The target was the glycine cleavage system protein GcvH from an unclassified Caballeronia.

Target sequence: MDFPQELRYTASHEWIRVEPDGIAAIGLTSHAGEALGDIVFVELPNVGADVTAGLACALVESVKAASDIYAPLTGKVTAINETVKNSPDTMMEAPYENWLFKISFDGEQQLAPLLSADDYAHGLE

Starting antibody Fv, with heavy (HC) and light (LC) chains each numbered sequentially: VH: QVQLVQSGAEVKKPGSSVKVSCKASGGVFSAYAISWVRQAPGQGLEWMGGILIFYGTANYAQKFQGRVTITADESTSTAYMELSSLRSEDTAVYYCARPRRSDILNRSLAGYYMDIWGQGTTVTVSS VL: QSALTQPASVSASPGQSITISCTGTSSDIGGYKYVSWYQQHPGKAPKLLIFDVSQRPSGVSHRFSGSKSGNTASLTISGLQAEDEADYYCSSSNSNDEIVFGTGTKVTVL

Here is the predicted structure of the unmutated complex.
Amino acid sequence: MDFPQELRYTASHEWIRVEPDGIAAIGLTSHAGEALGDIVFVELPNVGADVTAGLACALVESVKAASDIYAPLTGKVTAINETVKNSPDTMMEAPYENWLFKISFDGEQQLAPLLSADDYAHGLE
Amino acid sequence: QVQLVQSGAEVKKPGSSVKVSCKASGGVFSAYAISWVRQAPGQGLEWMGGILIFYGTANYAQKFQGRVTITADESTSTAYMELSSLRSEDTAVYYCARPRRSDILNRSLAGYYMDIWGQGTTVTVSS
Amino acid sequence: QSALTQPASVSASPGQSITISCTGTSSDIGGYKYVSWYQQHPGKAPKLLIFDVSQRPSGVSHRFSGSKSGNTASLTISGLQAEDEADYYCSSSNSNDEIVFGTGTKVTVL
């Protein structure tokens, strides 16, 4: 299973795309999607909410599993993906296009603990 | 608002069986495991077993193997624990519990924690 | 399978920190990351404080932290408060896919 090399990753299966102006888009990896199966429900954080790196801020439920989604960065939620919220069953059709929420974050040093695609893939072995 | 609501208190004679129910509300019932834990008066917590609901697979503590049966009914969102051949030392409060969220990527009860607890069901075994 | 070993009691004054040990074997604490801690007040169901060794569920104070080293897990309660007076249980998965509780620790706030 290939993971986009331009993204950063967490051990808890979130991906992070750093965007301009201190914004990060957050989603779930294809590996997490395969393990979850058919997703039925997602609970996304409120726009404007503060999130803390390493703490749960969202939930995904499938027919066979439920998983916390952990904030990979400390910051403030600036957007949620309403399409995914309203049609969670389509989330894993394009997991690296279907971001879940975006965070405004300060300090590039927050990116240092995040995994490369290669390190994420090695953690799955 | 996930809740687990258990059946009421029971008084049983030695040698009989008890079946305690645990009805879940909120969330996707099949997405979770249910564990059963008991606590005798003045004693600590004791895990009896649990079930991965989607897969229908139960695992039991060795102490209870052969006396306990754990099942789930998806149509009613209810888990059950049946304990047979009751003895006076089975007098306890029986709890059902499940995780609120988990890393279910490992399909094993070994990774399950107990976050949402039922209110408890008192079972008294006396003659 | 033997219960995990905890001290029977621990006490300290308000504002102090305490650490409760939970000792098992390589077949449970030492071999698995699935260590949890529970708080139980009299007459109440247990409440989860820590799962997966060190993770706090939403709504649990940062004053509670968990760790492990070798075959011993530890719960630390910093800034001890009166409401922390309760029984505390650890748990771990084991090699038989069972969950095993510790013997329990009564915490007294002096």
């Amino acid at each position: 299973m290939d993971f986009p090399q331009e993204l950063r990753y967490t051990a808890s299966h979130e991906w992070i795309r750093v965007e301009p102006d201190g914004i990060a888009a957050i989603g779930l990896t294809s590996h997490a999607g395969e393990a979850l199966g058919d997703i039925v429900f997602v609970e996304l954080p409120n726009v404007g909410a503060d999130v803390t790196a390493g703490l749960a801020c969202a939930l995904v439920e499938s027919v066979k599993a439920a998983s916390d989604i952990y904030a990979p960065l400390t910051g403030k939620v600036t957007a949620i993906n309403e399409t995914v919220k309203n049609s969670p069953d389509t989330m894993m059709e394009a997991p690296y296009e279907n971001w879940l929420f975006k965070i405004s974050f300060d300090g590039e040093q927050q990116l240092a603990p995040l995994l490369s695609a290669d390190d994420y893939a090695h953690g799955l072995e | 608002q996930v809740q687990l609501v258990q059946s009421g208190a029971e008084v049983k004679k030695p040698g009989s069986s008890v079946k305690v129910s645990c009805k879940a509300s909120g969330g996707v019932f099949s997405a979770y495991a249910i564990s059963w834990v008991r606590q005798a008066p003045g004693q600590g917590l004791e895990w009896m077993g649990g079930i991965l609901i989607f897969y229908g697979t139960a695992n039991y503590a060795q102490k209870f193997q052969g006396r306990v049966t754990i099942t789930a009914d998806e149509s009613t969102s209810t888990a059950y624990m049946e304990l047979s051949s009751l003895r006076s030392e089975d007098t306890a409060v029986y709890y059902c519990a499940r995780p609120r969220r988990s890393d279910i990527l490992n399909r094993s009860l070994a990774g399950y924690y107990m976050d949402i607890w039922g209110q408890g069901t008192t079972v008294t075994v006396s003659s | 399978q033997s219960a995990l070993t905890q001290p029977a009691s621990v006490s300290a004054s308000p504002g102090q920190s305490i650490t409760i040990s939970c000792t098992g074997t390589s077949s449970d604490i030492g071999g698995y990351k699935y260590v949890s801690w529970y708080q139980q007040h009299p007459g109440k169901a247990p409440k989860l404080l820590i799962f997966d060794v060190s993770q706090r569920p939403s709504g649990v104070s940062h004053r509670f932290s968990g760790s492990k080293s070798g075959n011993t897990a530890s719960l630390t309660i910093s800034g001890l408060q009166a409401e922390d007076e309760a029984d505390y249980y650890c748990s771990s998965s084991n090699s038989n896919d069972e969950i095993v509780f510790g013997t329990g620790t009564k915490v007294t706030v002096l």

All structures and binding outcomes below were computed, not measured.

## Mutant 1

HC Val28→Thr/Ser30→Ala/Tyr32→Trp altered CDR-H1. Val28 had packed against target Val40 and Glu61, Ser30 had hydrogen-bonded to the target Val63 backbone, and Tyr32 to target Glu61. Swapping in these substitutions left a weaker predicted binder, and the starting design remained the template. No reliable pose emerged, and no single substitution could be blamed.

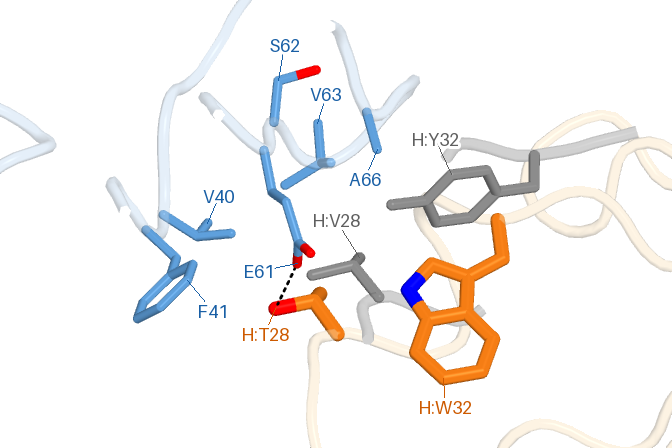
HC Val28→Thr/Tyr32→Trp near target Val40, Glu61 and Ala66, with old side chains gray, new ones orange and target residues blue. In every panel, a dashed line is a polar contact in that particular model; the text counts only contacts that most of the models share.

## Mutant 2

HC Tyr32→Phe removed only the hydroxyl from a side chain that touched target Glu61 and Ala66. Predicted affinity decreased relative to the template. The complex could not be modelled confidently, but the comparison suggested that the hydroxyl's hydrogen bond to Glu61 mattered.

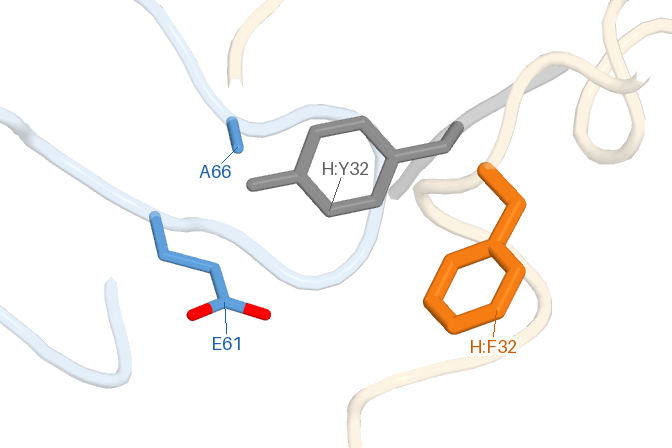
HC Tyr32→Phe beside target Glu61 and Ala66.

## Mutant 3

HC Pro99→Gly replaced a CDR-H3 residue with no consistent target contact. Following this substitution, the complex showed greatly improved predicted binding, and the mutant became the template.

Gly99 made no steady contact either, but HC Ala31 gained packing and a backbone hydrogen bond with target Ala66. HC Arg101 gave up its salt bridge to target Asp68 and packed against target Ala65. Removing proline's backbone constraint probably let the loops settle differently.

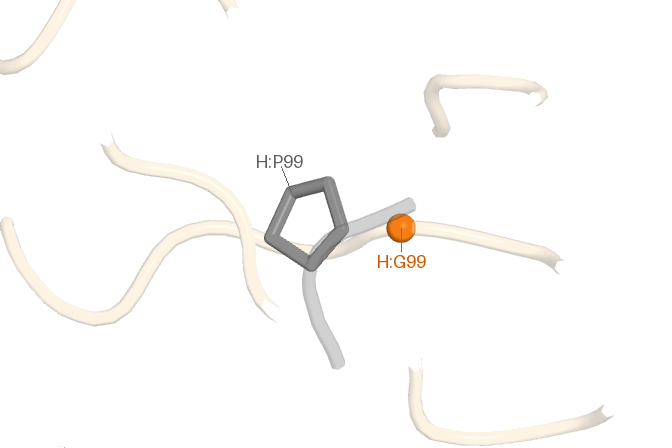
HC Pro99→Gly, with no target residue near enough to draw.

## Mutant 4

LC Gln55→Ile changed a CDR-L2 residue that hydrogen-bonded to the backbone of target Gly54 and Ala56 and packed against target Leu55 and Tyr70. The swap left a much weaker predicted binder. Isoleucine kept only the Tyr70 contact, and HC Arg101 and LC Phe51 lost contacts with target Asp68. This exposed stretch of backbone apparently needed a polar partner.

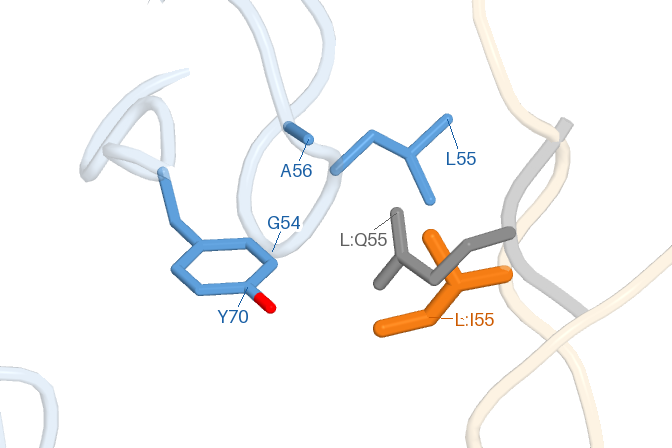
LC Gln55→Ile beside target Gly54, Leu55, Ala56 and Tyr70.

## Mutant 5

HC Ala31→Leu enlarged a residue lying against target Ala65 and Ala66. Predicted affinity fell far below the template's. No dependable pose was found; leucine was probably too bulky where the two backbones approached closely enough to hydrogen-bond.

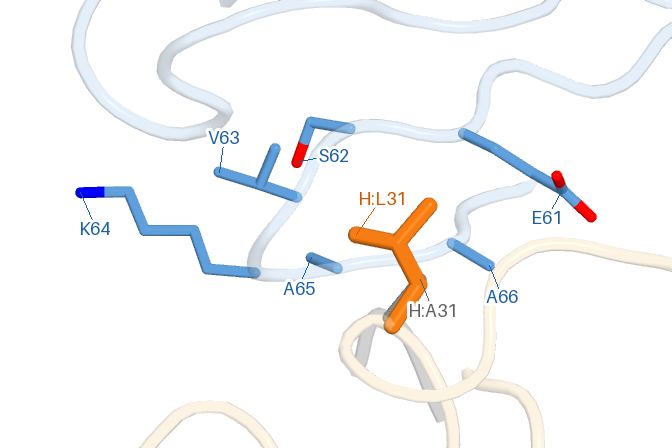
HC Ala31→Leu, laid onto the template's pose, near target residues Glu61 to Ala66.

## Mutant 6

HC Phe54→Asp/Ser108→Thr/Tyr113→Met spanned CDR-H2 and CDR-H3. Phe54 had packed against target Val63 and Lys64, Ser108 had no steady contact, and Tyr113 had hydrogen-bonded to target Asp68. Following these substitutions, modelled binding improved, and all three entered the template.

Asp54 retained the Lys64 contact, plausibly helped by their opposite charges, although no salt bridge appeared. Thr108 stayed clear of the target and Met113 only grazed Asp68. HC Arg100 gained packing against target Ala66 and Asp68, and HC Val28 against target Val63, while HC Ala31 and Arg101 lost some contacts. The credit could not be divided.

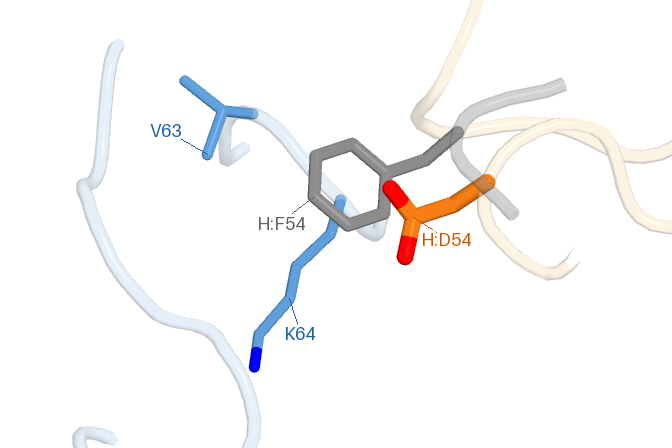
HC Phe54→Asp beside target Val63 and Lys64.

## Mutant 7

HC Leu52→Ile reshaped a CDR-H2 side chain with no lasting target contact. Swapping it in gave a stronger predicted binder, which became the template. Ile52 also stayed off the target, but HC Arg100 now touched target Ser67 and HC Leu105 reached target Ala35. The effect seemed indirect, perhaps through packing between the antibody's loops.

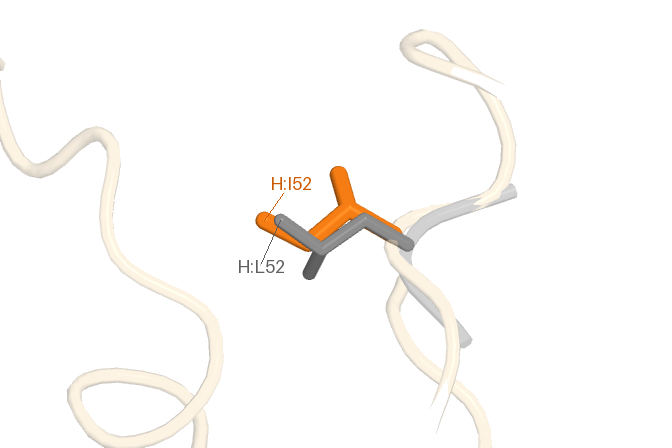
HC Leu52→Ile, with no target residue within drawing range.

## Mutant 8

HC Ile104→Gln altered a CDR-H3 residue nestled against target Leu28, Ala32, Leu36 and Ser67. Predicted affinity dropped sharply relative to the template. Glutamine preserved a backbone hydrogen bond with Ser67 but packed only against Leu36, and the contacts gained in mutant 7 disappeared. A polar amide was probably a poor match for this largely hydrophobic pocket.

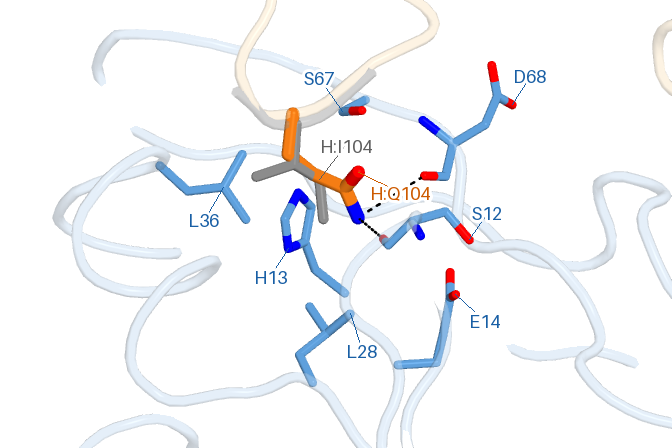
HC Ile104→Gln near target Leu28, Leu36 and Ser67.

## Mutant 9

HC Tyr32→Ser/Ile104→Val was combined with LC Asp52→Val. Tyr32 had bonded to target Glu61, Ile104 had occupied the pocket, and Asp52 had merely brushed target Tyr70. Afterwards the complex showed severely impaired predicted binding and no trustworthy pose. Shortening two interface side chains was a plausible cause, but no substitution was isolated.

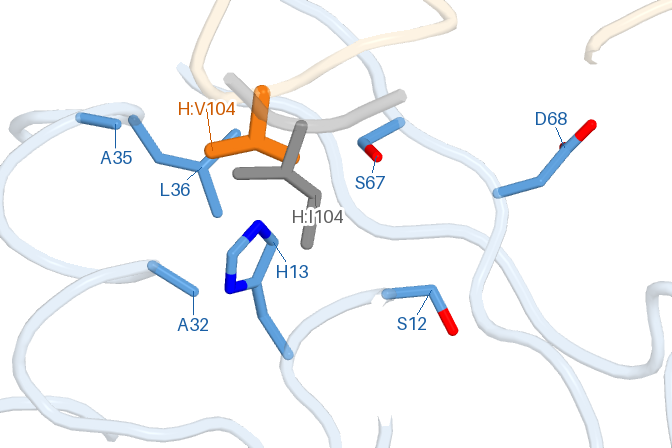
HC Ile104→Val near target Ala32, Ala35, Leu36 and Ser67.

## Mutant 10

HC Ala31→Leu was tried on the updated template, where alanine packed against target Ala65 and shared a backbone hydrogen bond with target Ala66. The swap again left a far weaker predicted binder without a credible pose. The intervening substitutions had apparently made no room for leucine.

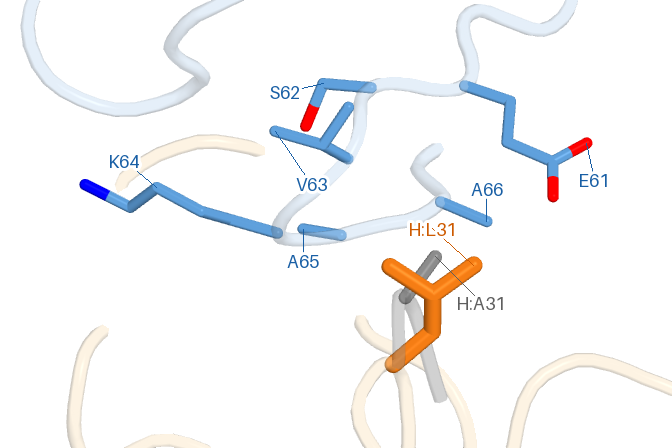
HC Ala31→Leu alongside target residues Glu61 to Ala66.

## Mutant 11

HC Leu105→Thr changed a residue resting against target His13, His31 and Ala35. Predicted affinity roughly matched that of the template, which was retained. Threonine touched only His13 but hydrogen-bonded to it, while HC Arg101 gained a hydrogen bond to the Ala35 backbone. These polar contacts may have offset the lost packing.

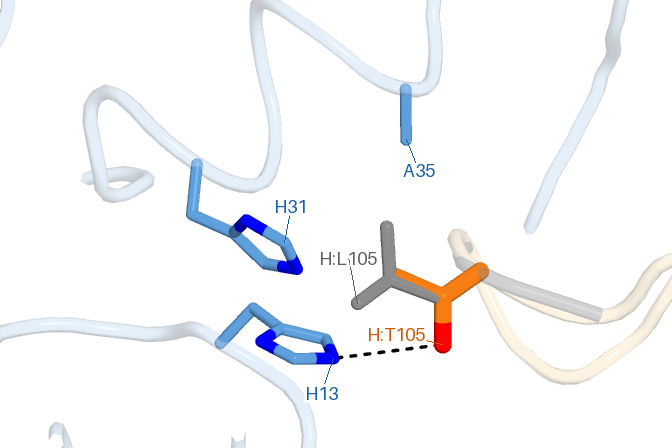
HC Leu105→Thr beside target His13, His31 and Ala35.

## Mutant 12

HC Gly27→Ser/Ser30→Thr/Ile104→Phe enlarged three residues. Gly27 had skimmed target Glu61, Ser30 had bonded to the target Val63 backbone, and Ile104 had sat in the pocket. Following these substitutions, modelled binding was greatly impaired.

Ser27 and Thr30 kept their predecessors' contacts. Phe104 additionally reached target His13 and Val60, yet the contacts gained in mutant 7 were lost. The ring may have displaced CDR-H3, though its effect was not tested separately. More contacts at one position did not ensure a better interface.

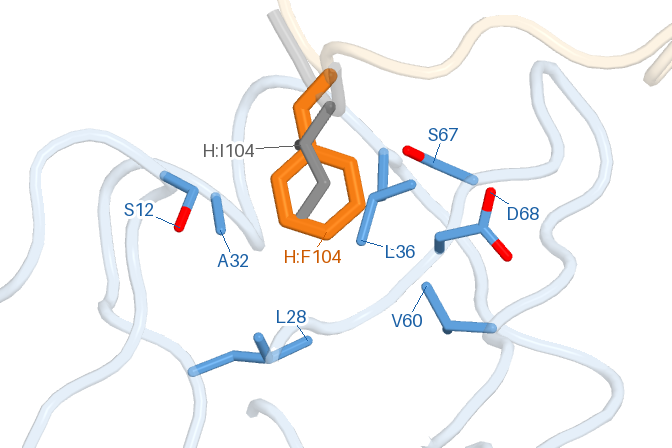
HC Ile104→Phe among target Leu28, Ala32, Leu36, Val60 and Ser67.

## Mutant 13

HC Arg100→His replaced a CDR-H3 residue that packed against target Leu59, Ala66, Ser67 and Asp68 and formed a salt bridge with Asp68. The swap left a weaker predicted binder. Histidine kept that packing but offered Asp68 only a hydrogen bond, and HC Leu105 and LC Phe51 each lost a contact. The shorter, mostly neutral side chain probably complemented the carboxylate less well.

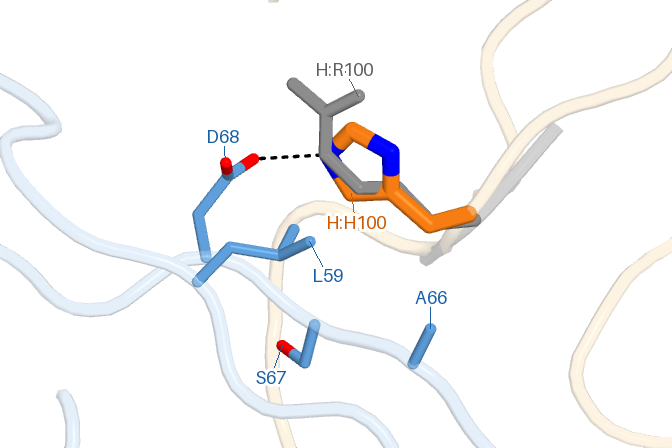
HC Arg100→His near target Leu59, Ala66, Ser67 and Asp68.

## Mutant 14

HC Ser102→Asn enlarged a CDR-H3 residue that made backbone hydrogen bonds with target Ser67 and Tyr70. Predicted affinity decreased greatly relative to the template. Only the Tyr70 bond survived, and LC Phe51 lost contact with target Asp68. The larger side chain may have disturbed a closely fitted turn.

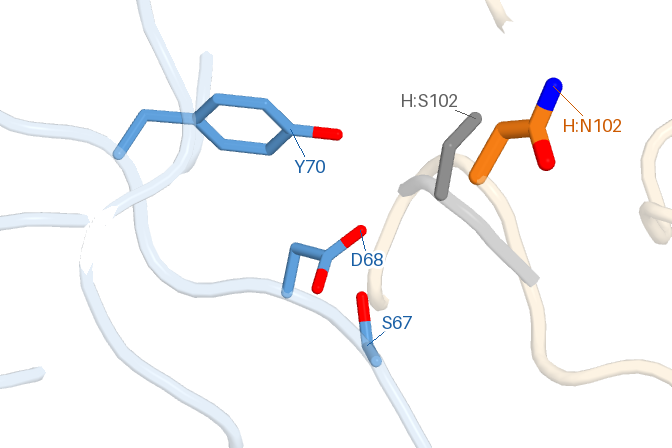
HC Ser102→Asn beside target Ser67, Asp68 and Tyr70.

## What the predictions favored

The best design was mutant 7, carrying HC Leu52→Ile/Phe54→Asp/Pro99→Gly/Ser108→Thr/Tyr113→Met. Its interface was modelled with confidence, and its predicted binding far exceeded the starting design's.

Final sequence: VH: QVQLVQSGAEVKKPGSSVKVSCKASGGVFSAYAISWVRQAPGQGLEWMGGIIIDYGTANYAQKFQGRVTITADESTSTAYMELSSLRSEDTAVYYCARGRRSDILNRTLAGYMMDIWGQGTTVTVSS VL: QSALTQPASVSASPGQSITISCTGTSSDIGGYKYVSWYQQHPGKAPKLLIFDVSQRPSGVSHRFSGSKSGNTASLTISGLQAEDEADYYCSSSNSNDEIVFGTGTKVTVL

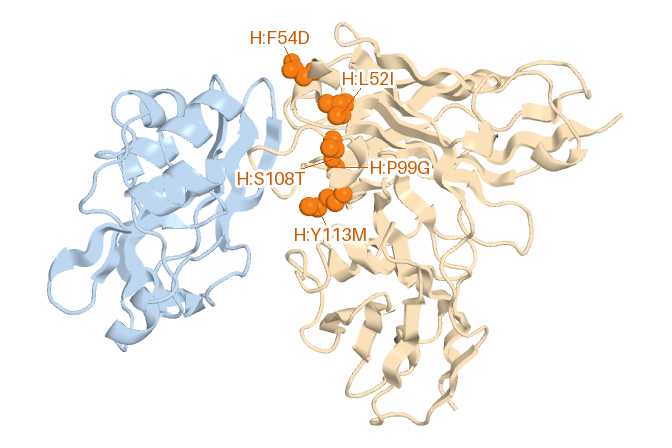
The final complex, with the target pale blue, the binder pale orange and side chains differing from the start as orange spheres.

The interface centered on target Glu61 to Tyr70 and the pocket lined by target Leu28, Ala32 and Leu36. In CDR-H1, the predictions favored a small HC Ala31 against target Ala65 and the hydroxyl of HC Tyr32 for target Glu61, with HC Val28 and Ser30 supplying further contacts. In CDR-H3, they favored a positive HC Arg100 opposite target Asp68, a compact HC Ser102 and an aliphatic HC Ile104 in the pocket. LC Gln55 provided a polar partner for the target backbone.

Away from direct contact, HC Gly99 and Ile52 were preferred, while HC 105 accepted leucine or threonine. The predictions argued against added bulk at HC 31 or 102, a polar residue at HC 104, a hydrophobic one at LC 55, and loss of the hydroxyl at HC 32 or the charge at HC 100.